The target is a YdhG-like domain-containing protein from Hymenobacter.

Target sequence: METVWEAVRQAMPAGYAELTTPGMLQFVAGKDMAVALASKKNYLSLYVQALYYFPELGAALKAAAPKLKMGKSCINFTHATELPLPALHALLQHVPADEFQARVAAVRQDPSATHQ

Starting minibinder: ELPLMVFYFTIWVNGTIESYTTDKKKKEALFTFILTDPQGNKSPPFTGLLVREGDKVRLRIWDKNGKLVSDDEADKDSPDRPSQILDDDLELN

The two are predicted to dock like this:
Amino acid sequence: METVWEAVRQAMPAGYAELTTPGMLQFVAGKDMAVALASKKNYLSLYVQALYYFPELGAALKAAAPKLKMGKSCINFTHATELPLPALHALLQHVPADEFQARVAAVRQDPSATHQ
Amino acid sequence: ELPLMVFYFTIWVNGTIESYTTDKKKKEALFTFILTDPQGNKSPPFTGLLVREGDKVRLRIWDKNGKLVSDDEADKDSPDRPSQILDDDLELN
Repeated sequence: METVWEAVRQAMPAGYAELTTPGMLQFVAGKDMAVALASKKNYLSLYVQALYYFPELGAALKAAAPKLKMGKSCINFTHATELPLPALHALLQHVPADEFQARVAAVRQDPSATHQ
Repeated sequence: ELPLMVFYFTIWVNGTIESYTTDKKKKEALFTFILTDPQGNKSPPFTGLLVREGDKVRLRIWDKNGKLVSDDEADKDSPDRPSQILDDDLELN
């Protein structure tokens, strides 16, 4: 958990704020959760909302780790070695906080804009 | 109290379960929850119905007026399961 979260912390652009809630570490942009790491009973879940809002960004991550259990924005894993940390770093660097917030607002007006 | 993350209106959002009841024979949990933002603002209450059918989990959400606003289903271990952080699925496991 610490290895993955430190990698996220190193990667997040300016404008995101770190937040800890019960059972979850987060980075937020204003009102919007952008990244979260949660410990489940048998696995870890990394939520990367940019994967949902910018679906093109997931291709490099999937290519770097084809076996990764990845949904619309959630990645489930048991060991940090399953995560392609350099590809994750690059992904997180691509989305400044203001761009993330603007995209979230746009999708809330037109939800079909992000469907794949 | 009970932390919750749900997939609602195309996003994962944080919330807190206020109350719940379970029916272990039907594998259903009916609960109320509020959504919170990182600034501490709270929504009106929502009603959720979480149902397990075999390896699948379905979550339906109604707003305060009884309008169905979300209905999602996925395998219980899927990264797309509609509710997360409910480790015991409100005691349905």

All structures and changes in binding described here were predicted by computation, and none was checked by measurement.

## Round 1: N14Q

N14Q was predicted to be an improvement and was kept. Asn14, on the binder's second strand, had hydrogen-bonded to target Gln26. Glutamine held that bond and added one to target Thr21, probably because its extra methylene gave the amide more reach.

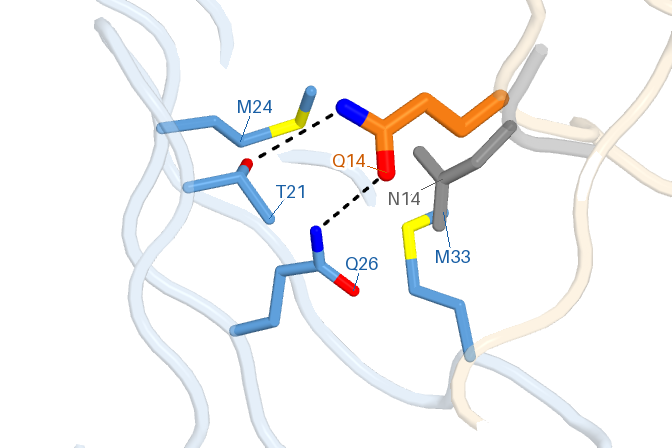
N14Q beside target Thr21 and Gln26, with the old side chain gray, the new one orange and target residues blue. Only one of the repeated predictions is pictured each time, with dashes for its possible hydrogen bonds; the text goes by what most predictions agree on, which may be fewer bonds.

## Round 2: P79A+D80F

After P79A+D80F, predicted affinity was far lower, and the pair was dropped. In a binder loop, Pro79 had rested against target Lys69, Met70, Gly71, Cys74 and Asn76, while Asp80 had hydrogen-bonded to the backbone of target Lys72. The variant could not be placed reliably, so its contacts were unknown.

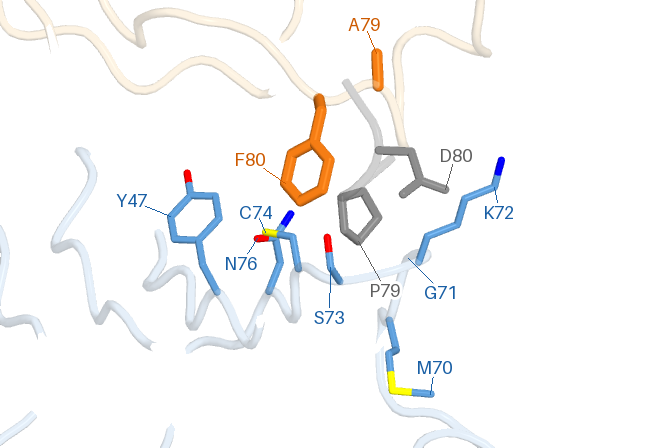
P79A+D80F overlaid on the earlier pose, near target Met70, Gly71 and Lys72.

## Round 3: I85Q+L86Q

The I85Q+L86Q variant was predicted to bind about as tightly as the best design so far and was not adopted. Both binder loop residues had only grazed the target. Gln85 still did, but Gln86 hydrogen-bonded to the target backbone at Gly23, Ser39 and Lys41. Those bonds may merely have repaid the cost of shedding water.

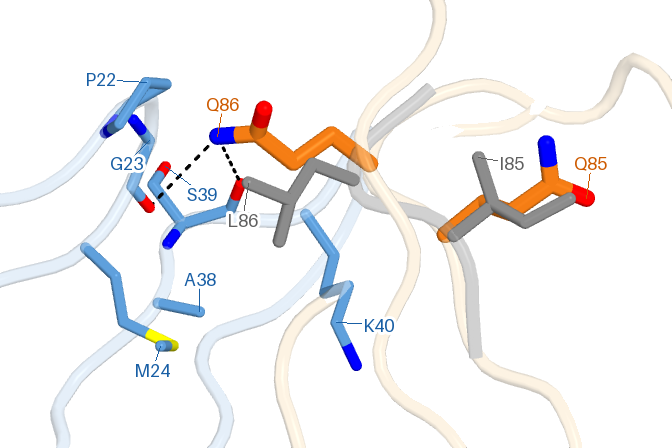
I85Q+L86Q near target Gly23, Ser39 and Lys40.

## Round 4: I11A+N41Q

I11A+N41Q was a predicted improvement and was carried forward. On the binder's second strand, Ile11 had leaned on target Gln49 and Tyr53, which alanine hardly reached. Binder loop position 41 made no lasting contact either way. Elsewhere, binder Gln14 gained a hydrogen bond to the backbone of target Pro22, while binder Thr10 left target Tyr52. The strand may have settled differently, but neither substitution could be credited alone.

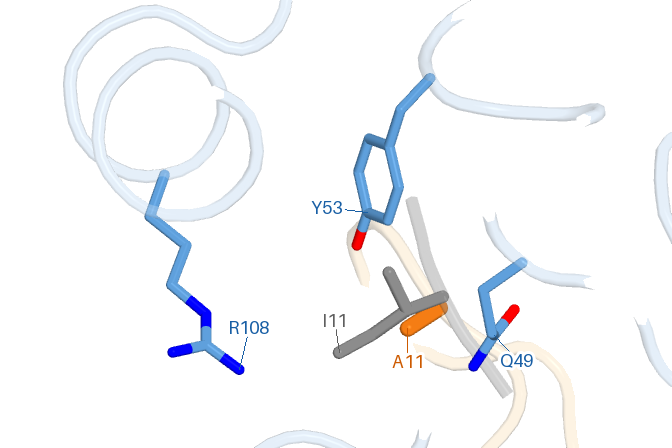
I11A beside target Gln49, Tyr53 and Arg108.

## Round 5: D77V

After D77V, computed affinity was much lower, so aspartate stayed. Asp77, in a binder loop, had no persistent target contact, and the variant had no dependable pose. The contacts did not explain this, although a β-branched valine might have distorted the loop leading to binder Pro79 and Asp80.

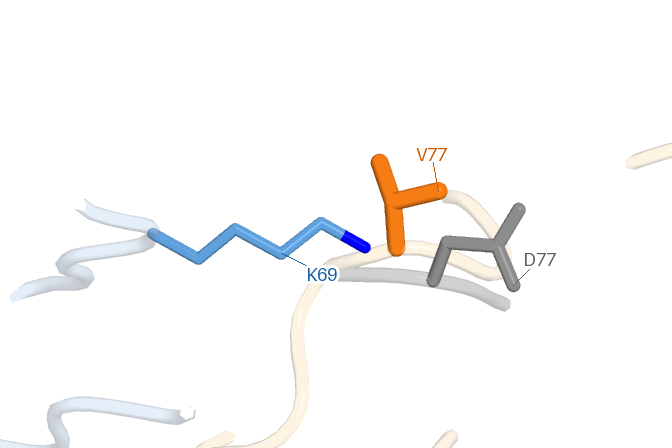
D77V overlaid on the earlier pose, near target Lys69.

## Round 6: P3Q+F9N

The P3Q+F9N variant was modelled as binding more tightly and became the best design so far. On the binder's first strand, Gln3 packed against target Pro22, which proline had only brushed. In the following loop, Phe9 had lain against target Arg108 and Pro111, whereas Asn9 hydrogen-bonded to that arginine through its own backbone. Binder Thr10 also gained a bond to the arginine. Together these gains apparently outweighed the losses, including binder Trp12's backbone bond to target Gln49.

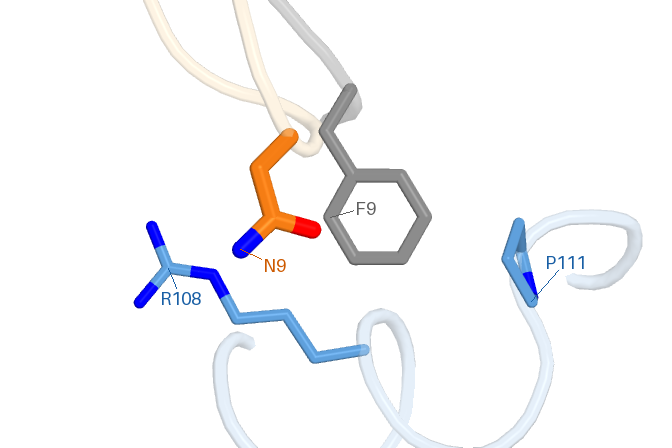
F9N beside target Arg108 and Pro111.

## Round 7: M5Y+D88Q

M5Y+D88Q was predicted to be a large setback and was discarded. Met5, on the binder's first strand, had sat against target Met24 and Tyr47. Tyrosine also reached target Ala38 and Lys40, but binder Leu86 lost its contact with target Met24. In the binder loop, Gln88 gave up aspartate's contact with target Lys41. Crowding by the ring or loss of the negative charge could have been responsible.

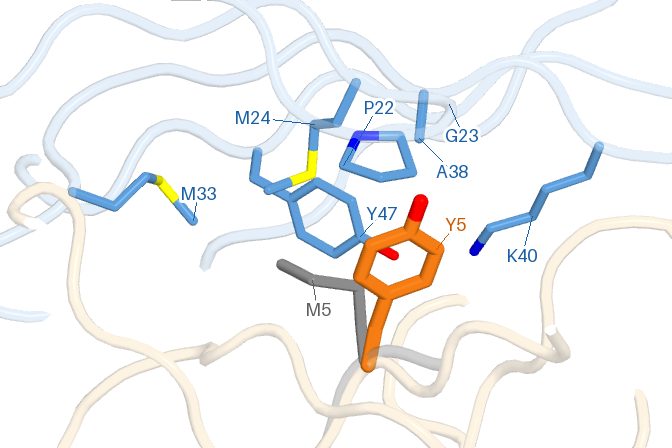
M5Y among target Met24, Ala38, Lys40 and Tyr47.

## Round 8: P38K

After P38K, predicted affinity was lower, and proline was retained. This binder loop residue had nestled against target Val28, Lys31 and Met33. Lysine instead hydrogen-bonded to the backbone of target Gly30, and binder Gln39 lost touch with target Lys31. A compact ring probably suited this largely nonpolar patch better than a flexible, charged chain.

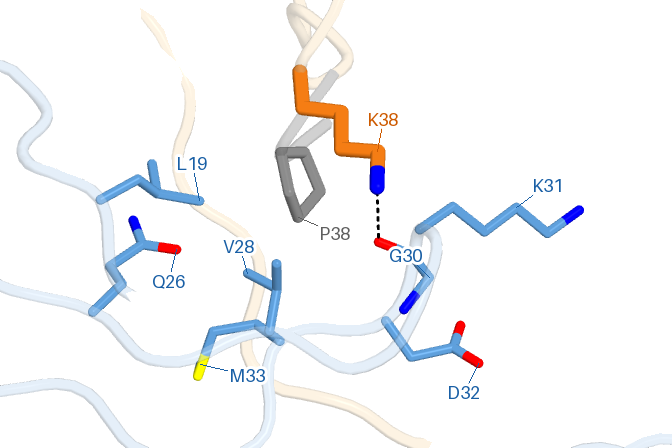
P38K near target Val28, Gly30, Lys31 and Met33.

## Round 9: F7Y+D80E

The F7Y+D80E variant was expected to bind far less tightly than the best design so far and was set aside. Phe7, on the binder's first strand, had packed against target Tyr52 and Lys72. Binder Asp80 had formed a salt bridge with that lysine and a hydrogen bond to its backbone. Both substitutions were conservative, yet no reliable pose emerged to show which mattered.

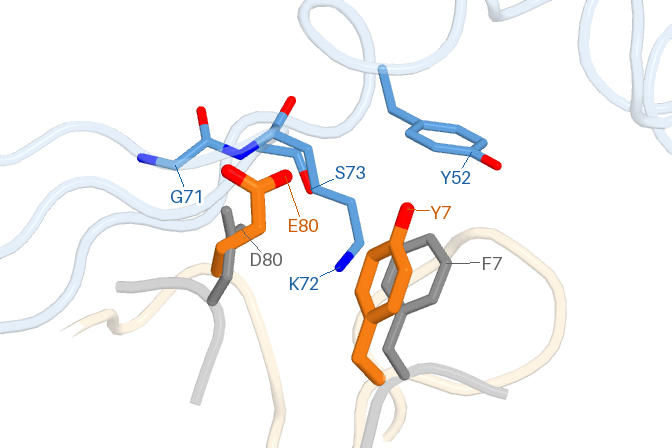
F7Y+D80E overlaid on the earlier pose, near target Tyr52 and Lys72.

## Round 10: Q3D+D88H

Q3D+D88H was a large computed setback and was not kept. Binder Asp3 lost glutamine's contact with target Pro22. Binder His88 still touched target Lys41, but without a negative charge to complement it. The hydrogen bonds from binder Asn9 and Thr10 to target Arg108 also disappeared, suggesting a wider shift.

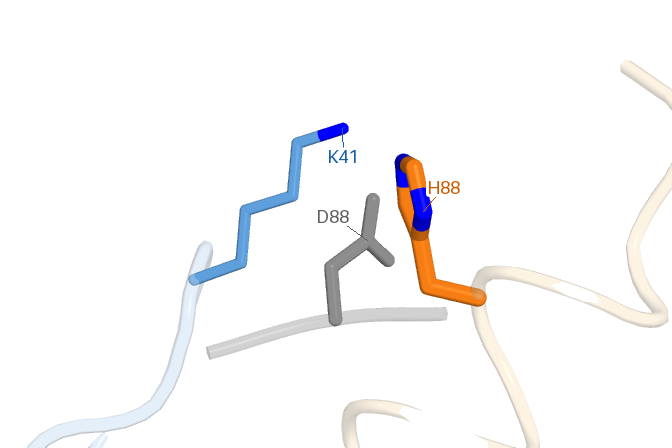
D88H beside target Lys41, with the old binder overlaid on the new pose.

## Round 11: T10N+P79I

After T10N+P79I, modelled affinity was far lower, and both were dropped. Binder Asn10 gained a hydrogen bond to target Tyr52 but lacked threonine's side-chain bonds to target Tyr53 and Arg108. Binder Ile79 kept most of proline's partners, exchanging target Lys69 for Ile75. The cost may have come from the missing hydroxyl, a less rigid loop, or both.

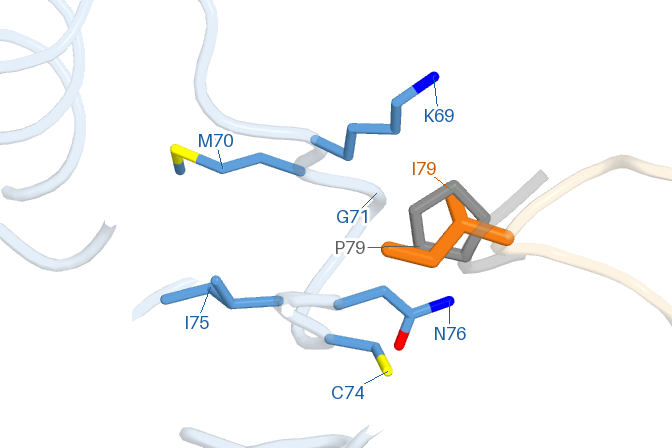
P79I among target Lys69, Met70, Cys74 and Ile75.

## Round 12: Q39N+Q84E

The Q39N+Q84E variant was predicted to bind less tightly than the best design so far and went no further. The shorter binder Asn39 scarcely reached target Lys31. Binder Gln84, also in a loop, had hydrogen-bonded to target Lys40 and Tyr47. Glutamate formed a salt bridge with that lysine and bonded to target Tyr43, but left Tyr47. The new charge pair apparently could not offset the lost contacts.

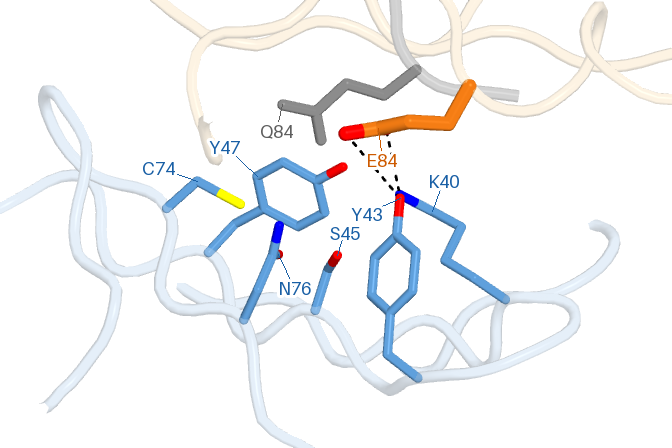
Q84E near target Lys40, Tyr43 and Tyr47.

## Round 13: D80E+Q84S

D80E+Q84S was predicted to be a major setback and was discarded. Binder Glu80 kept the bond to the backbone of target Lys72 but lost the salt bridge. Binder Ser84 still bonded to target Lys40 but no longer reached Tyr47. Side-chain length may have mattered at either site, and the binder's bonds to target Arg108 were lost too.

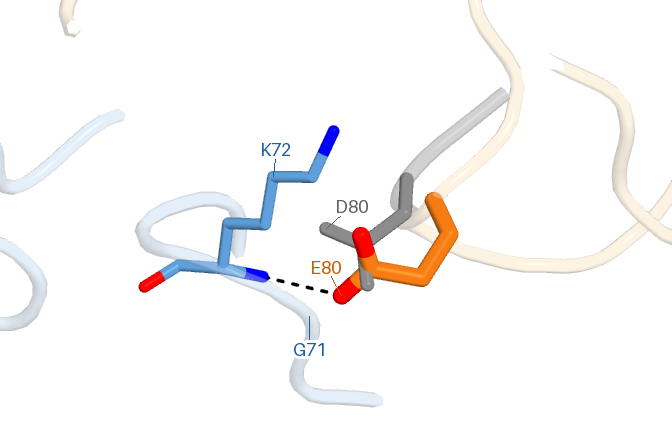
D80E beside target Gly71 and Lys72.

## Round 14: Q3M+P79D

After Q3M+P79D, expected affinity was much lower, so neither was retained. Binder Met3 preserved the contact with target Pro22. Binder Asp79 hydrogen-bonded to target Asn76 but lost proline's packing against Met70, Gly71 and Cys74. A carboxylate plausibly fitted that surface poorly, though it was not tested alone.

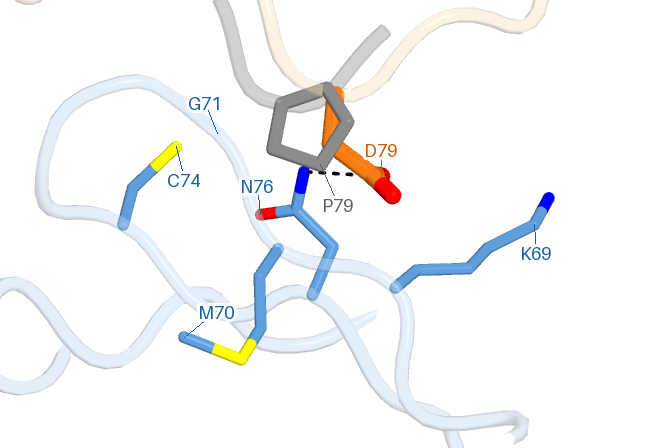
P79D among target Met70, Gly71, Cys74 and Asn76.

## Round 15: F7N

The F7N variant was computed to bind far less tightly than the best design so far, and phenylalanine stayed. Binder Asn7 held neither target Tyr52 nor Lys72, and the adjoining binder loop lost hydrogen bonds to target Tyr53 and Arg108. The aromatic ring probably both supplied packing and positioned that loop.

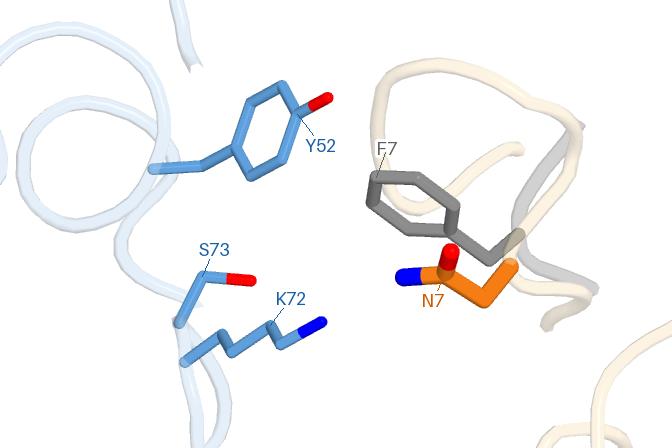
F7N near target Tyr52, Lys72 and Ser73.

## Round 16: P79E+L86I

P79E+L86I was a large predicted setback and was dropped. Binder Glu79 lost proline's contacts with target Gly71 and Cys74. Binder Leu86 had lain against target Gly23, Met24 and Lys40, whereas isoleucine found no stable partner. Reduced packing at either site could have accounted for the result.

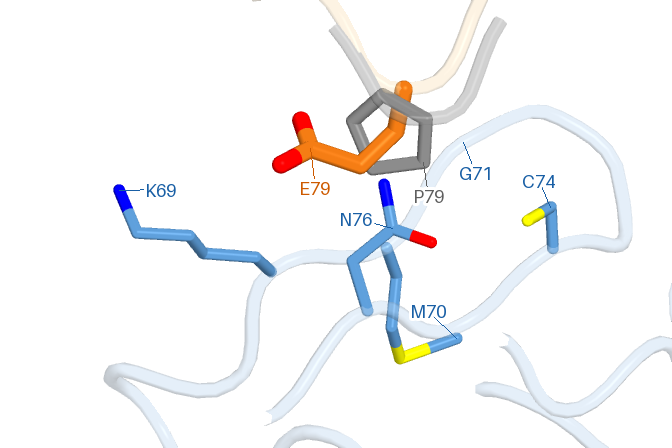
P79E among target Lys69, Gly71 and Cys74.

## The resulting design

The best design overall carried P3Q+F9N+I11A+N14Q+N41Q, from rounds 1, 4 and 6. It ranked far above the start in predicted binding, and its interface was modelled with confidence.

Final sequence: ELQLMVFYNTAWVQGTIESYTTDKKKKEALFTFILTDPQGQKSPPFTGLLVREGDKVRLRIWDKNGKLVSDDEADKDSPDRPSQILDDDLELN

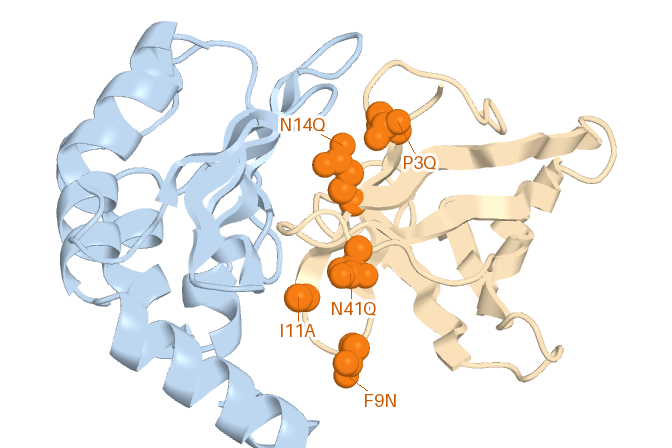
The final complex, with the target pale blue, the binder pale orange and side chains that differ from the start as orange spheres.

## What this target wants

On the binder's strands, the predictions favored glutamine at 14, long enough to bridge target Thr21 and Gln26, and phenylalanine at 7, against target Tyr52 and Lys72. Binder Met5 and Trp12 provided hydrophobic packing around target Tyr47, although the tryptophan was never varied. Paired substitutions supported binder Gln3 against target Pro22, a small residue at binder position 11, and binder Asn9 and Thr10 as hydrogen-bonding partners for target Arg108.

In the binder's other loops, the predictions favored proline at 38, against target Val28 and Met33, and at 79, against target Met70, Gly71 and Cys74. They also favored binder Asp80 paired with target Lys72, binder Gln84 spanning target Lys40 and Tyr47, and binder Asp88 beside target Lys41. Of these positions, only 38 was tested alone.

The clearest substitutions to avoid were F7N, P38K and D77V, the last despite its lack of a steady target contact. Every pair that replaced binder Pro79, Asp80 or Asp88 was also predicted to bind far more weakly, even with a change as modest as aspartate to glutamate.